Interviewer: The starting design is an 81-residue minibinder against a ubiquitin-protein ligase from asterids, possibly just one domain of it.

The target sequence is MANLNMASILEKMTGKDKDYRYMATSDLLNELNKEGFKLDAEFEGKLSNVVLQQLDDAAGDVSGLAVKWFDCLLVRLL

The binder starts as SLKRLRRSLRMIAGLIEQLEDFIAKKEEEIEEVAEELEEDDDEEIEEELADLEDKLAAKDIVLAMMRKKYKELKKEIKANQ

Folding the sequences together gives this model.
Amino acid sequence: MANLNMASILEKMTGKDKDYRYMATSDLLNELNKEGFKLDAEFEGKLSNVVLQQLDDAAGDVSGLAVKWFDCLLVRLL
Amino acid sequence: SLKRLRRSLRMIAGLIEQLEDFIAKKEEEIEEVAEELEEDDDEEIEEELADLEDKLAAKDIVLAMMRKKYKELKKEIKANQ
């Protein structure tokens, strides 16, 4: 994921294809868990808002992944 | 750095506020659907209510995580002042 495109990730996370939403969120979660990954402050806010919306996702796989994403994110804030 | 901790605290506070609003709206939806179910014992309405309650539970879990982290950040900021 050396060339991760955050705008493309955000677009896929809010798209109508549930498989792409899941994959995009999973890819981001994997990047979040890598040592040295830095999330730009602007994208951190936008991304967090999109993942909040995913808690209501009709696809249970996506909403479950959203909960895990916040768990991982919040651990890194200390 | 103290600046990073304070930025993180502000971000978490904003997320908590947003999530609290989403929870309040979801609770209103649940109340409305529950009233609908009382008038019409329909299986589709029952399924809708169950789905709304599941999504509320997920939000409550995340809110608890955020509130715990908020307290941890405040404690760390005080320790570094």

How does it sit?

Designer: Two binder helices cover a largely hydrophobic patch that includes target L52, L55, F70, L74 and L77, with lysines reaching target D56. All structures and outcomes here are computed predictions, not measurements. Each candidate alters the binder and is compared with the template, the best design so far.

Interviewer: Take K26A with K59R. Both lysines form salt bridges with target D56, and K59 also touches target L55.

Designer: The candidate is inferior by the score, with no reliable pose. Alanine cannot keep a salt bridge, which may matter, but either change could be responsible.

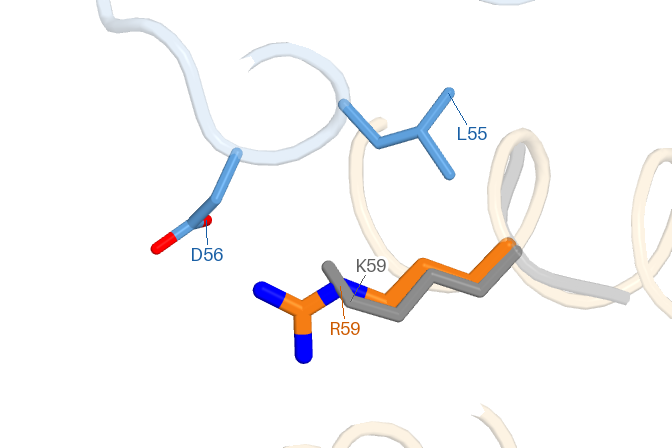
K59R near target L55 and D56, with the old side chain gray, the new one orange and target residues blue. In every panel, a dashed line is a polar contact in that particular model; the text goes by what most predictions agree on, which may be fewer bonds.

Interviewer: What about V62P? That valine rests against target L55, V67 and F70.

Designer: It is far inferior by the score, and its placement is uncertain. Proline probably disrupts the second helix where it meets the hydrophobic patch.

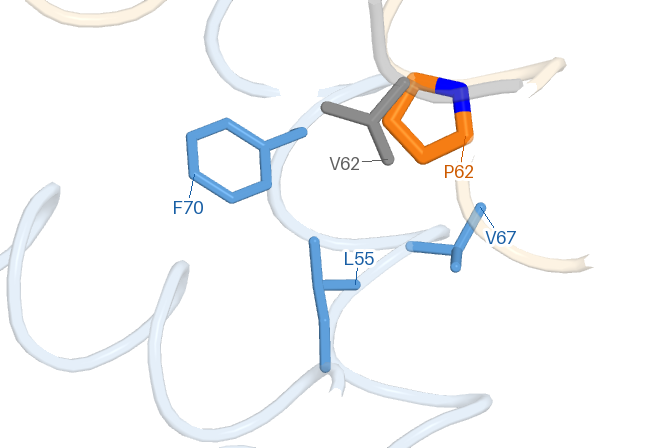
V62P, laid onto the earlier pose, with target L55, V67 and F70.

Interviewer: And M66D with E76Q? M66 contacts target F70, and E76 contacts target L78.

Designer: By the score, this pair is far inferior. No dependable pose emerges. Burying aspartate beside phenylalanine is a plausible cost, though E76Q may contribute.

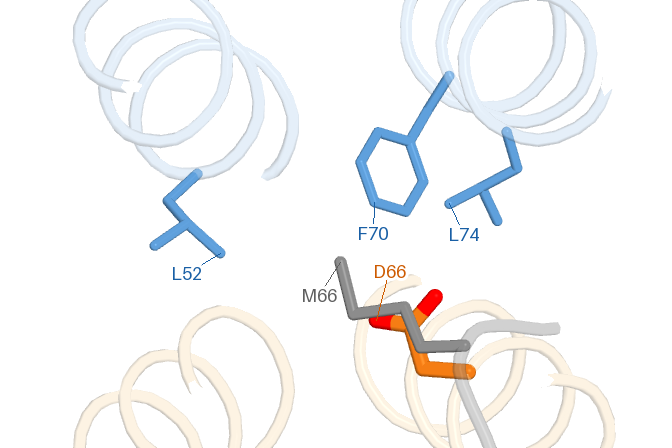
M66D with target L52, F70 and L74.

Interviewer: In Q18T, the original glutamine hydrogen-bonds to target N49 and lies against target L52.

Designer: That is superior by the score and becomes the template. Threonine keeps the L52 contact without the hydrogen bond, while binder K55 gains a bond to the target's D57 backbone. A compact side chain may let the helices settle more closely.

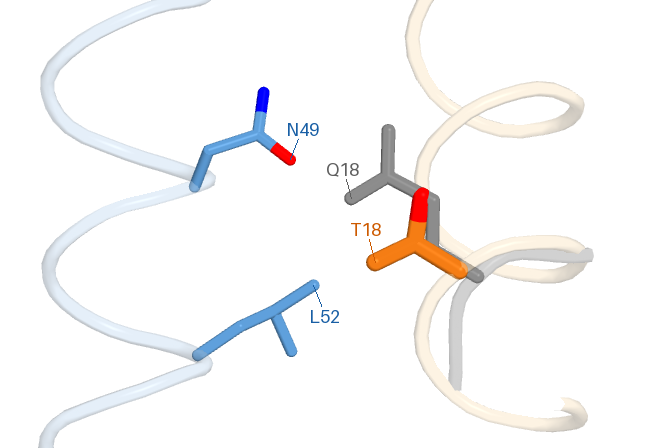
Q18T with target N49 and L52.

Interviewer: How do L15M and D21G fare? L15 touches target S48 and L52, while D21 has no consistent contact.

Designer: They are level by the score, so neither is kept. Methionine touches target S48 and L73, glycine stays uninvolved, and binder K55 loses its bond to target D57. Gains and losses may cancel.

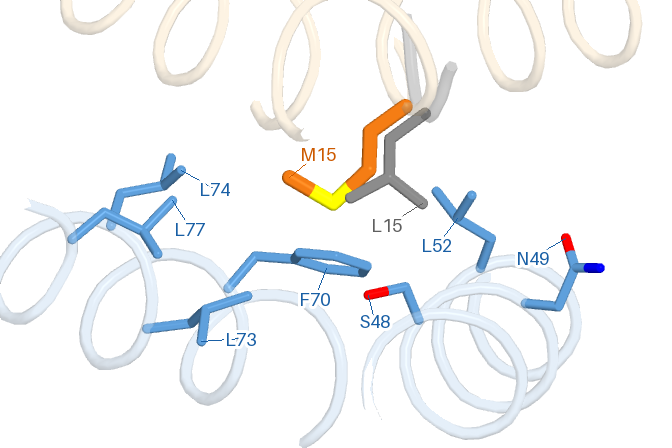
L15M with target S48, N49, L52, F70, L73, L74 and L77.

Interviewer: Suppose L15M comes with S8Q, where serine only grazes target L77?

Designer: The score is about even, and the template stays. Glutamine rests on target L77 and hydrogen-bonds to the target's L78 backbone. Methionine retains only target S48, however, and binder K55 again loses its D57 bond, perhaps offsetting the gain.

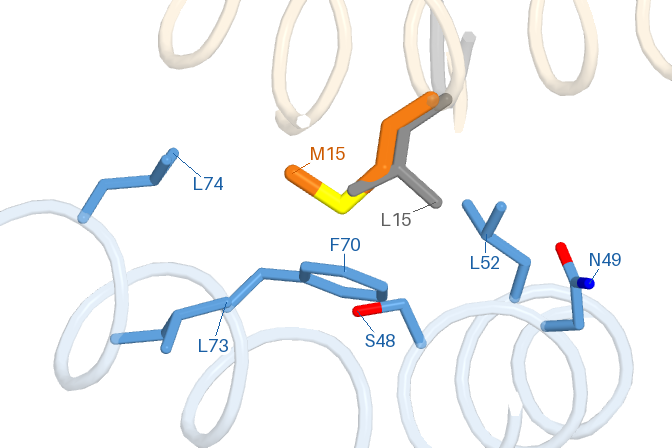
L15M with target S48, N49, L52, F70, L73 and L74.

Interviewer: Consider K55Y. This lysine lies against target D56 and bonds to the target's D57 backbone.

Designer: The candidate is far inferior by the score and has no convincing pose. A bulky, neutral ring probably suits this acidic edge less than a flexible, positive chain.

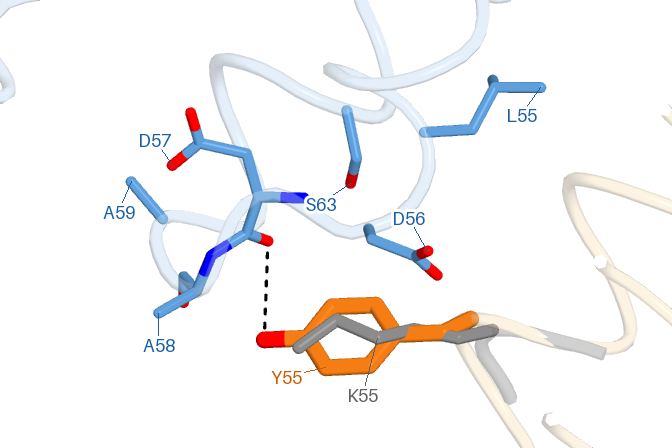
K55Y with target L55, D56, D57, A58, A59 and S63.

Interviewer: And K69N, where lysine touches target L74 and hydrogen-bonds to its backbone?

Designer: It ties by the score and is not adopted. Asparagine preserves both interactions, suggesting that a hydrogen-bond donor suffices without charge. Binder R7, L15 and E72 gain contacts with target A41, N49 and L78 respectively, without evident benefit.

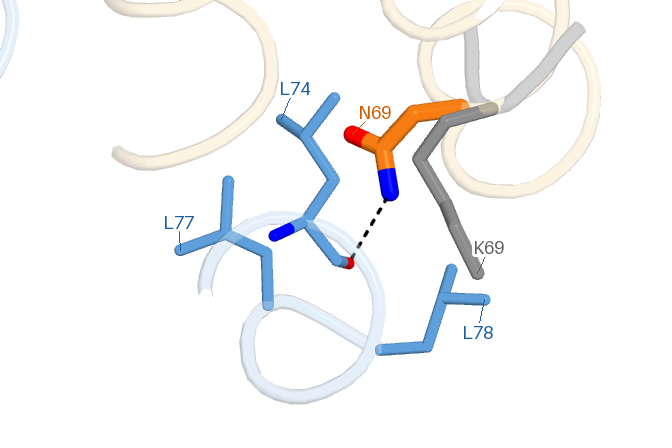
K69N with target L74, L77 and L78.

Interviewer: What does A58V do? The alanine just brushes target V67.

Designer: The score hardly moves, so alanine stays. Valine reaches target L55 and binder M65 reaches target F70, but binder K55 loses its bond to target D57. Extra packing may merely compensate.

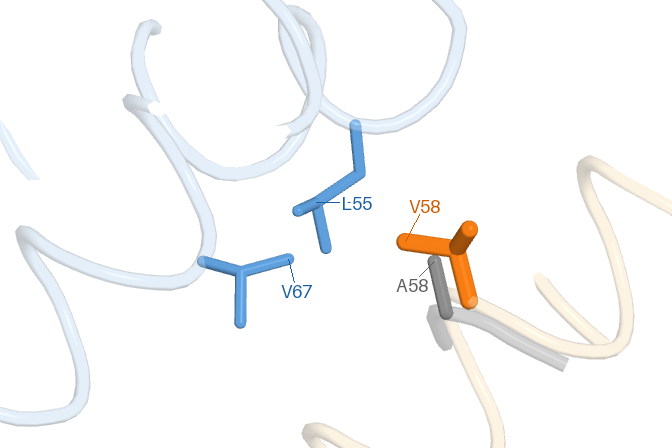
A58V with target L55 and V67.

Interviewer: Now take S8Q, F22L and M65G. S8 skims target L77, F22 lies on target L52 and Q53, and M65 touches target D71.

Designer: Superior by the score, this candidate becomes the template with all three changes. Q8 meets target L77 and bonds to the target's L78 backbone. L22 only brushes its former partners, G65 grazes target L74, and binder M66 gains contact with that leucine. Less bulk may ease the fit, but no single change can be credited.

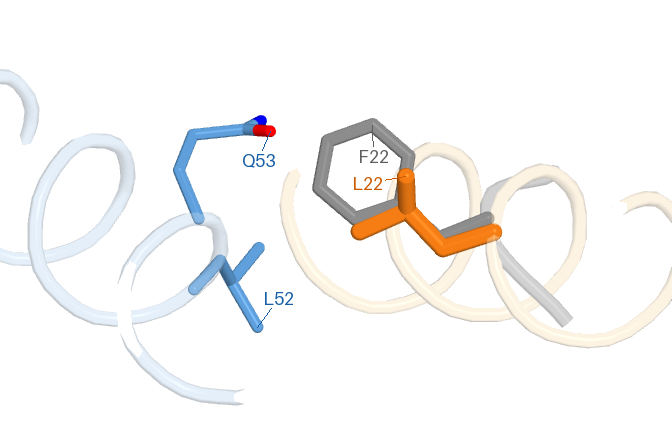
F22L with target L52 and Q53.

Interviewer: How about I12V, L19M and K59D? I12 touches target L77, L19 touches target L52, and K59 pairs with target D56.

Designer: The combination is far inferior by the score, with no trustworthy pose. Aspartate facing aspartate suggests repulsion, although the hydrophobic changes could also hurt.

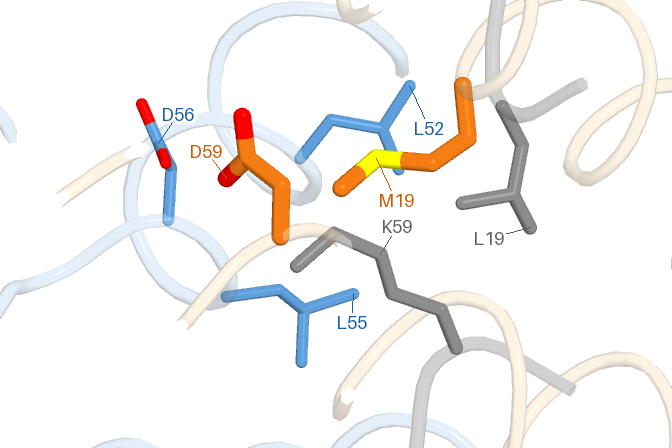
L19M and K59D with target L52, L55 and D56.

Interviewer: And L19N with L73E? These binder leucines contact target L52 and L78 respectively.

Designer: By the score they are far inferior, and the pose is unresolved. Both put polar groups against leucines, probably weakening hydrophobic packing, but their effects cannot be separated.

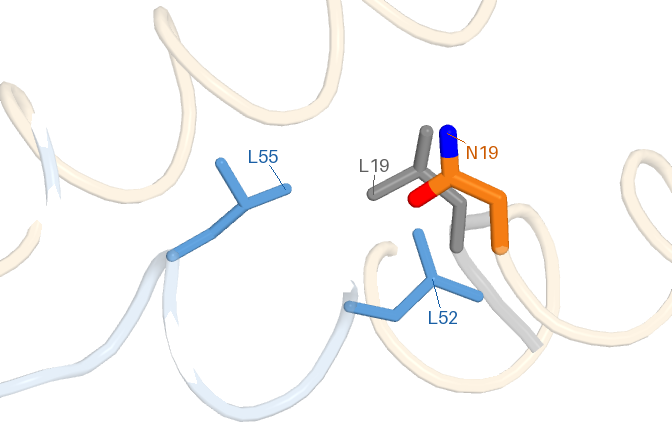
L19N with target L52 and L55.

Interviewer: What happens with K59R alone, given lysine's salt bridge to target D56?

Designer: It is inferior by the score. Arginine keeps the bridge and touches target L55, while binder M66 loses target L74. Charge alone seems insufficient; the broader tip may shift the helix.

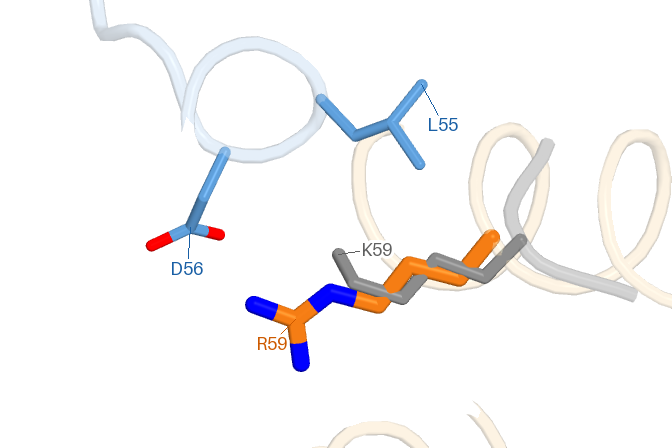
K59R with target L55 and D56.

Interviewer: And K59I, replacing that same bridging lysine?

Designer: That is far inferior by the score. Isoleucine loses the bridge and scarcely reaches target L55. Binder K55 now pairs with target D56, and binder L22 touches it, apparently without compensating. Position 59 seems to need both lysine's charge and its shape.

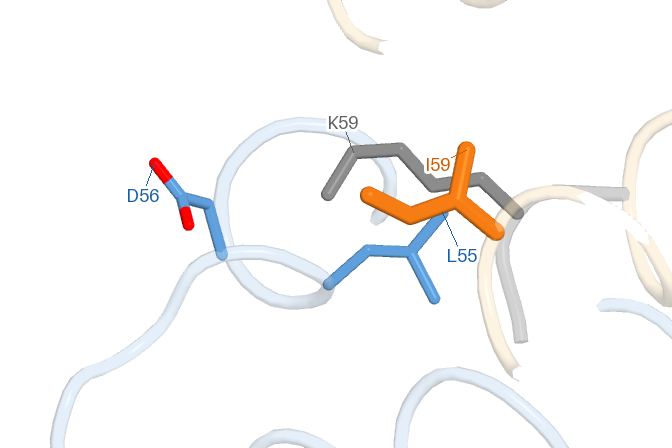
K59I with target L55 and D56.

Interviewer: Consider K55Y with V62L. K55 engages target D56 and D57, while V62 sits against target L55, V67 and F70.

Designer: The score rates it far inferior, and no credible pose forms. K55Y fared similarly alone on an earlier template, so this says little about leucine at 62.

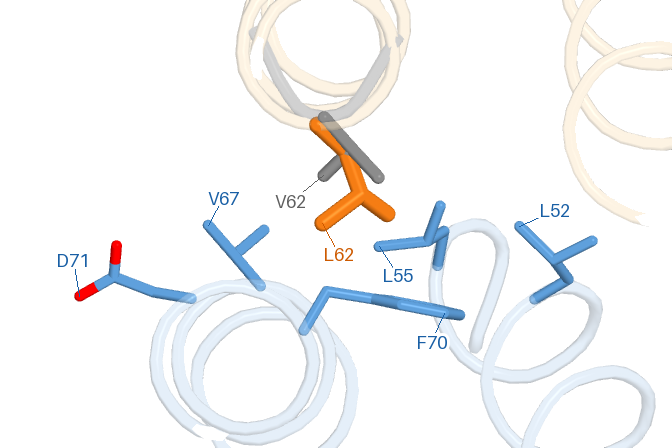
V62L, laid onto the earlier pose, with target L52, L55, V67, F70 and D71.

Interviewer: What of M11R, K59Y and K69M? M11 touches target E44, G45 and L77, and K59 bridges to target D56. K69 lies against target L74 and L77 and bonds to both backbones.

Designer: This candidate is far inferior by the score and cannot be placed reliably. Losing lysine 59 fits the earlier pattern, but the other changes may share the blame.

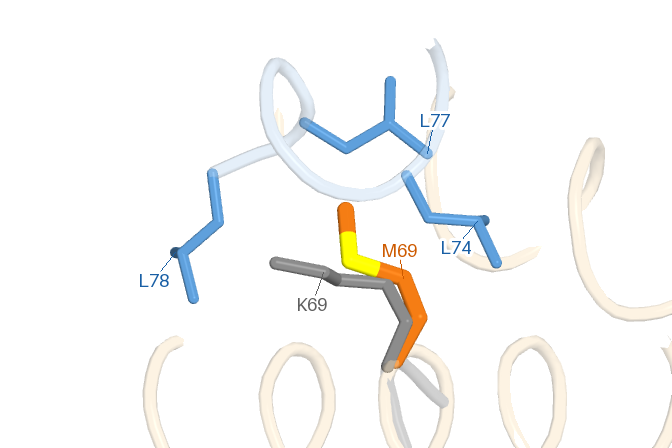
K69M, laid onto the earlier pose, with target L74, L77 and L78.

Interviewer: And M11L with L15M? M11 has those same partners, and L15 now touches target S48 and N49.

Designer: The pair is superior by the score, and both enter the template. L11 keeps only target E44, while M15 reaches target S48, F70 and L73. Binder K55 gains target L55 as binder V62 loses it. Methionine may fill the hydrophobic patch better here, but earlier candidates carrying it only tied, so the benefit could depend on L11 or the newer template.

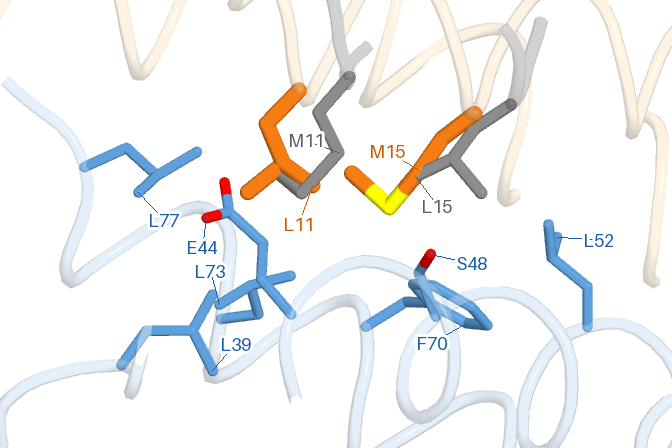
L15M and M11L with target L39, E44, S48, L52, F70, L73 and L77.

Interviewer: Take R7Q, K69M and E76K. R7 bridges to target E44, touches target A41 and bonds to the target's L39 backbone. K69 still bonds to target L74 and L77, and E76 touches target L78.

Designer: The result is far inferior by the score. Q7 has no lasting contact, M69 touches target L74, L77 and L78 without hydrogen bonds, and K76 only grazes L78. Binder Q8 loses its backbone bond, and binder K55 and M66 lose target L55 and L74 respectively. The lost polar anchors probably matter, though none is isolated.

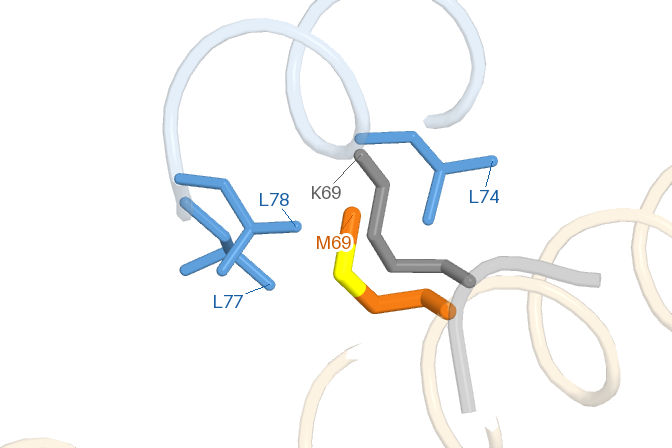
K69M with target L74, L77 and L78.

Interviewer: Which design is best overall?

Designer: The one carrying S8Q, M11L, L15M, Q18T, F22L and M65G. It is far superior to the start by the score, with a confidently predicted interface.

Its sequence is SLKRLRRQLRLIAGMIETLEDLIAKKEEEIEEVAEELEEDDDEEIEEELADLEDKLAAKDIVLAGMRKKYKELKKEIKANQ

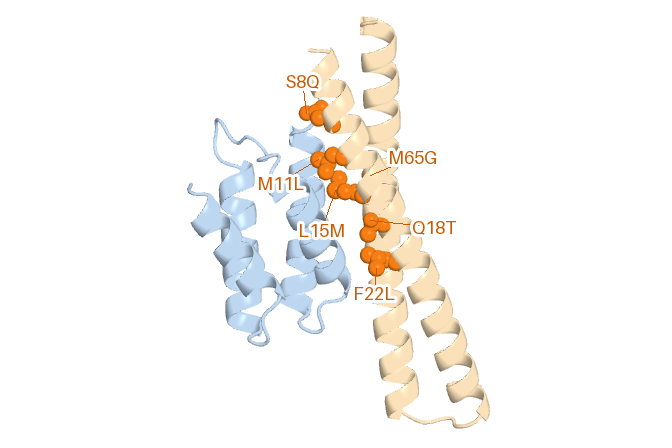
The final complex, with the target pale blue, the binder pale orange and side chains differing from the start as orange spheres.

Interviewer: What does this target want from a binder?

Designer: The predictions favor a hydrophobic center with polar anchors around it. Binder I12, M15, L19, V62, M66 and L73 cover the target's nonpolar patch, with compact threonine at 18 beside target L52. Lysines at 55 and 59 suit the acidic edge at target D56 and D57, supported by binder K26. Binder R7 pairs with target E44, while binder Q8 and a donor at 69 bond to the target's backbone between L74 and L78.

The clearest things to avoid are proline at 62, tyrosine at 55, and replacing lysine 59, even with arginine. Polar or acidic groups at 19, 66 and 73 also look unfavorable, though that evidence comes only from combined changes.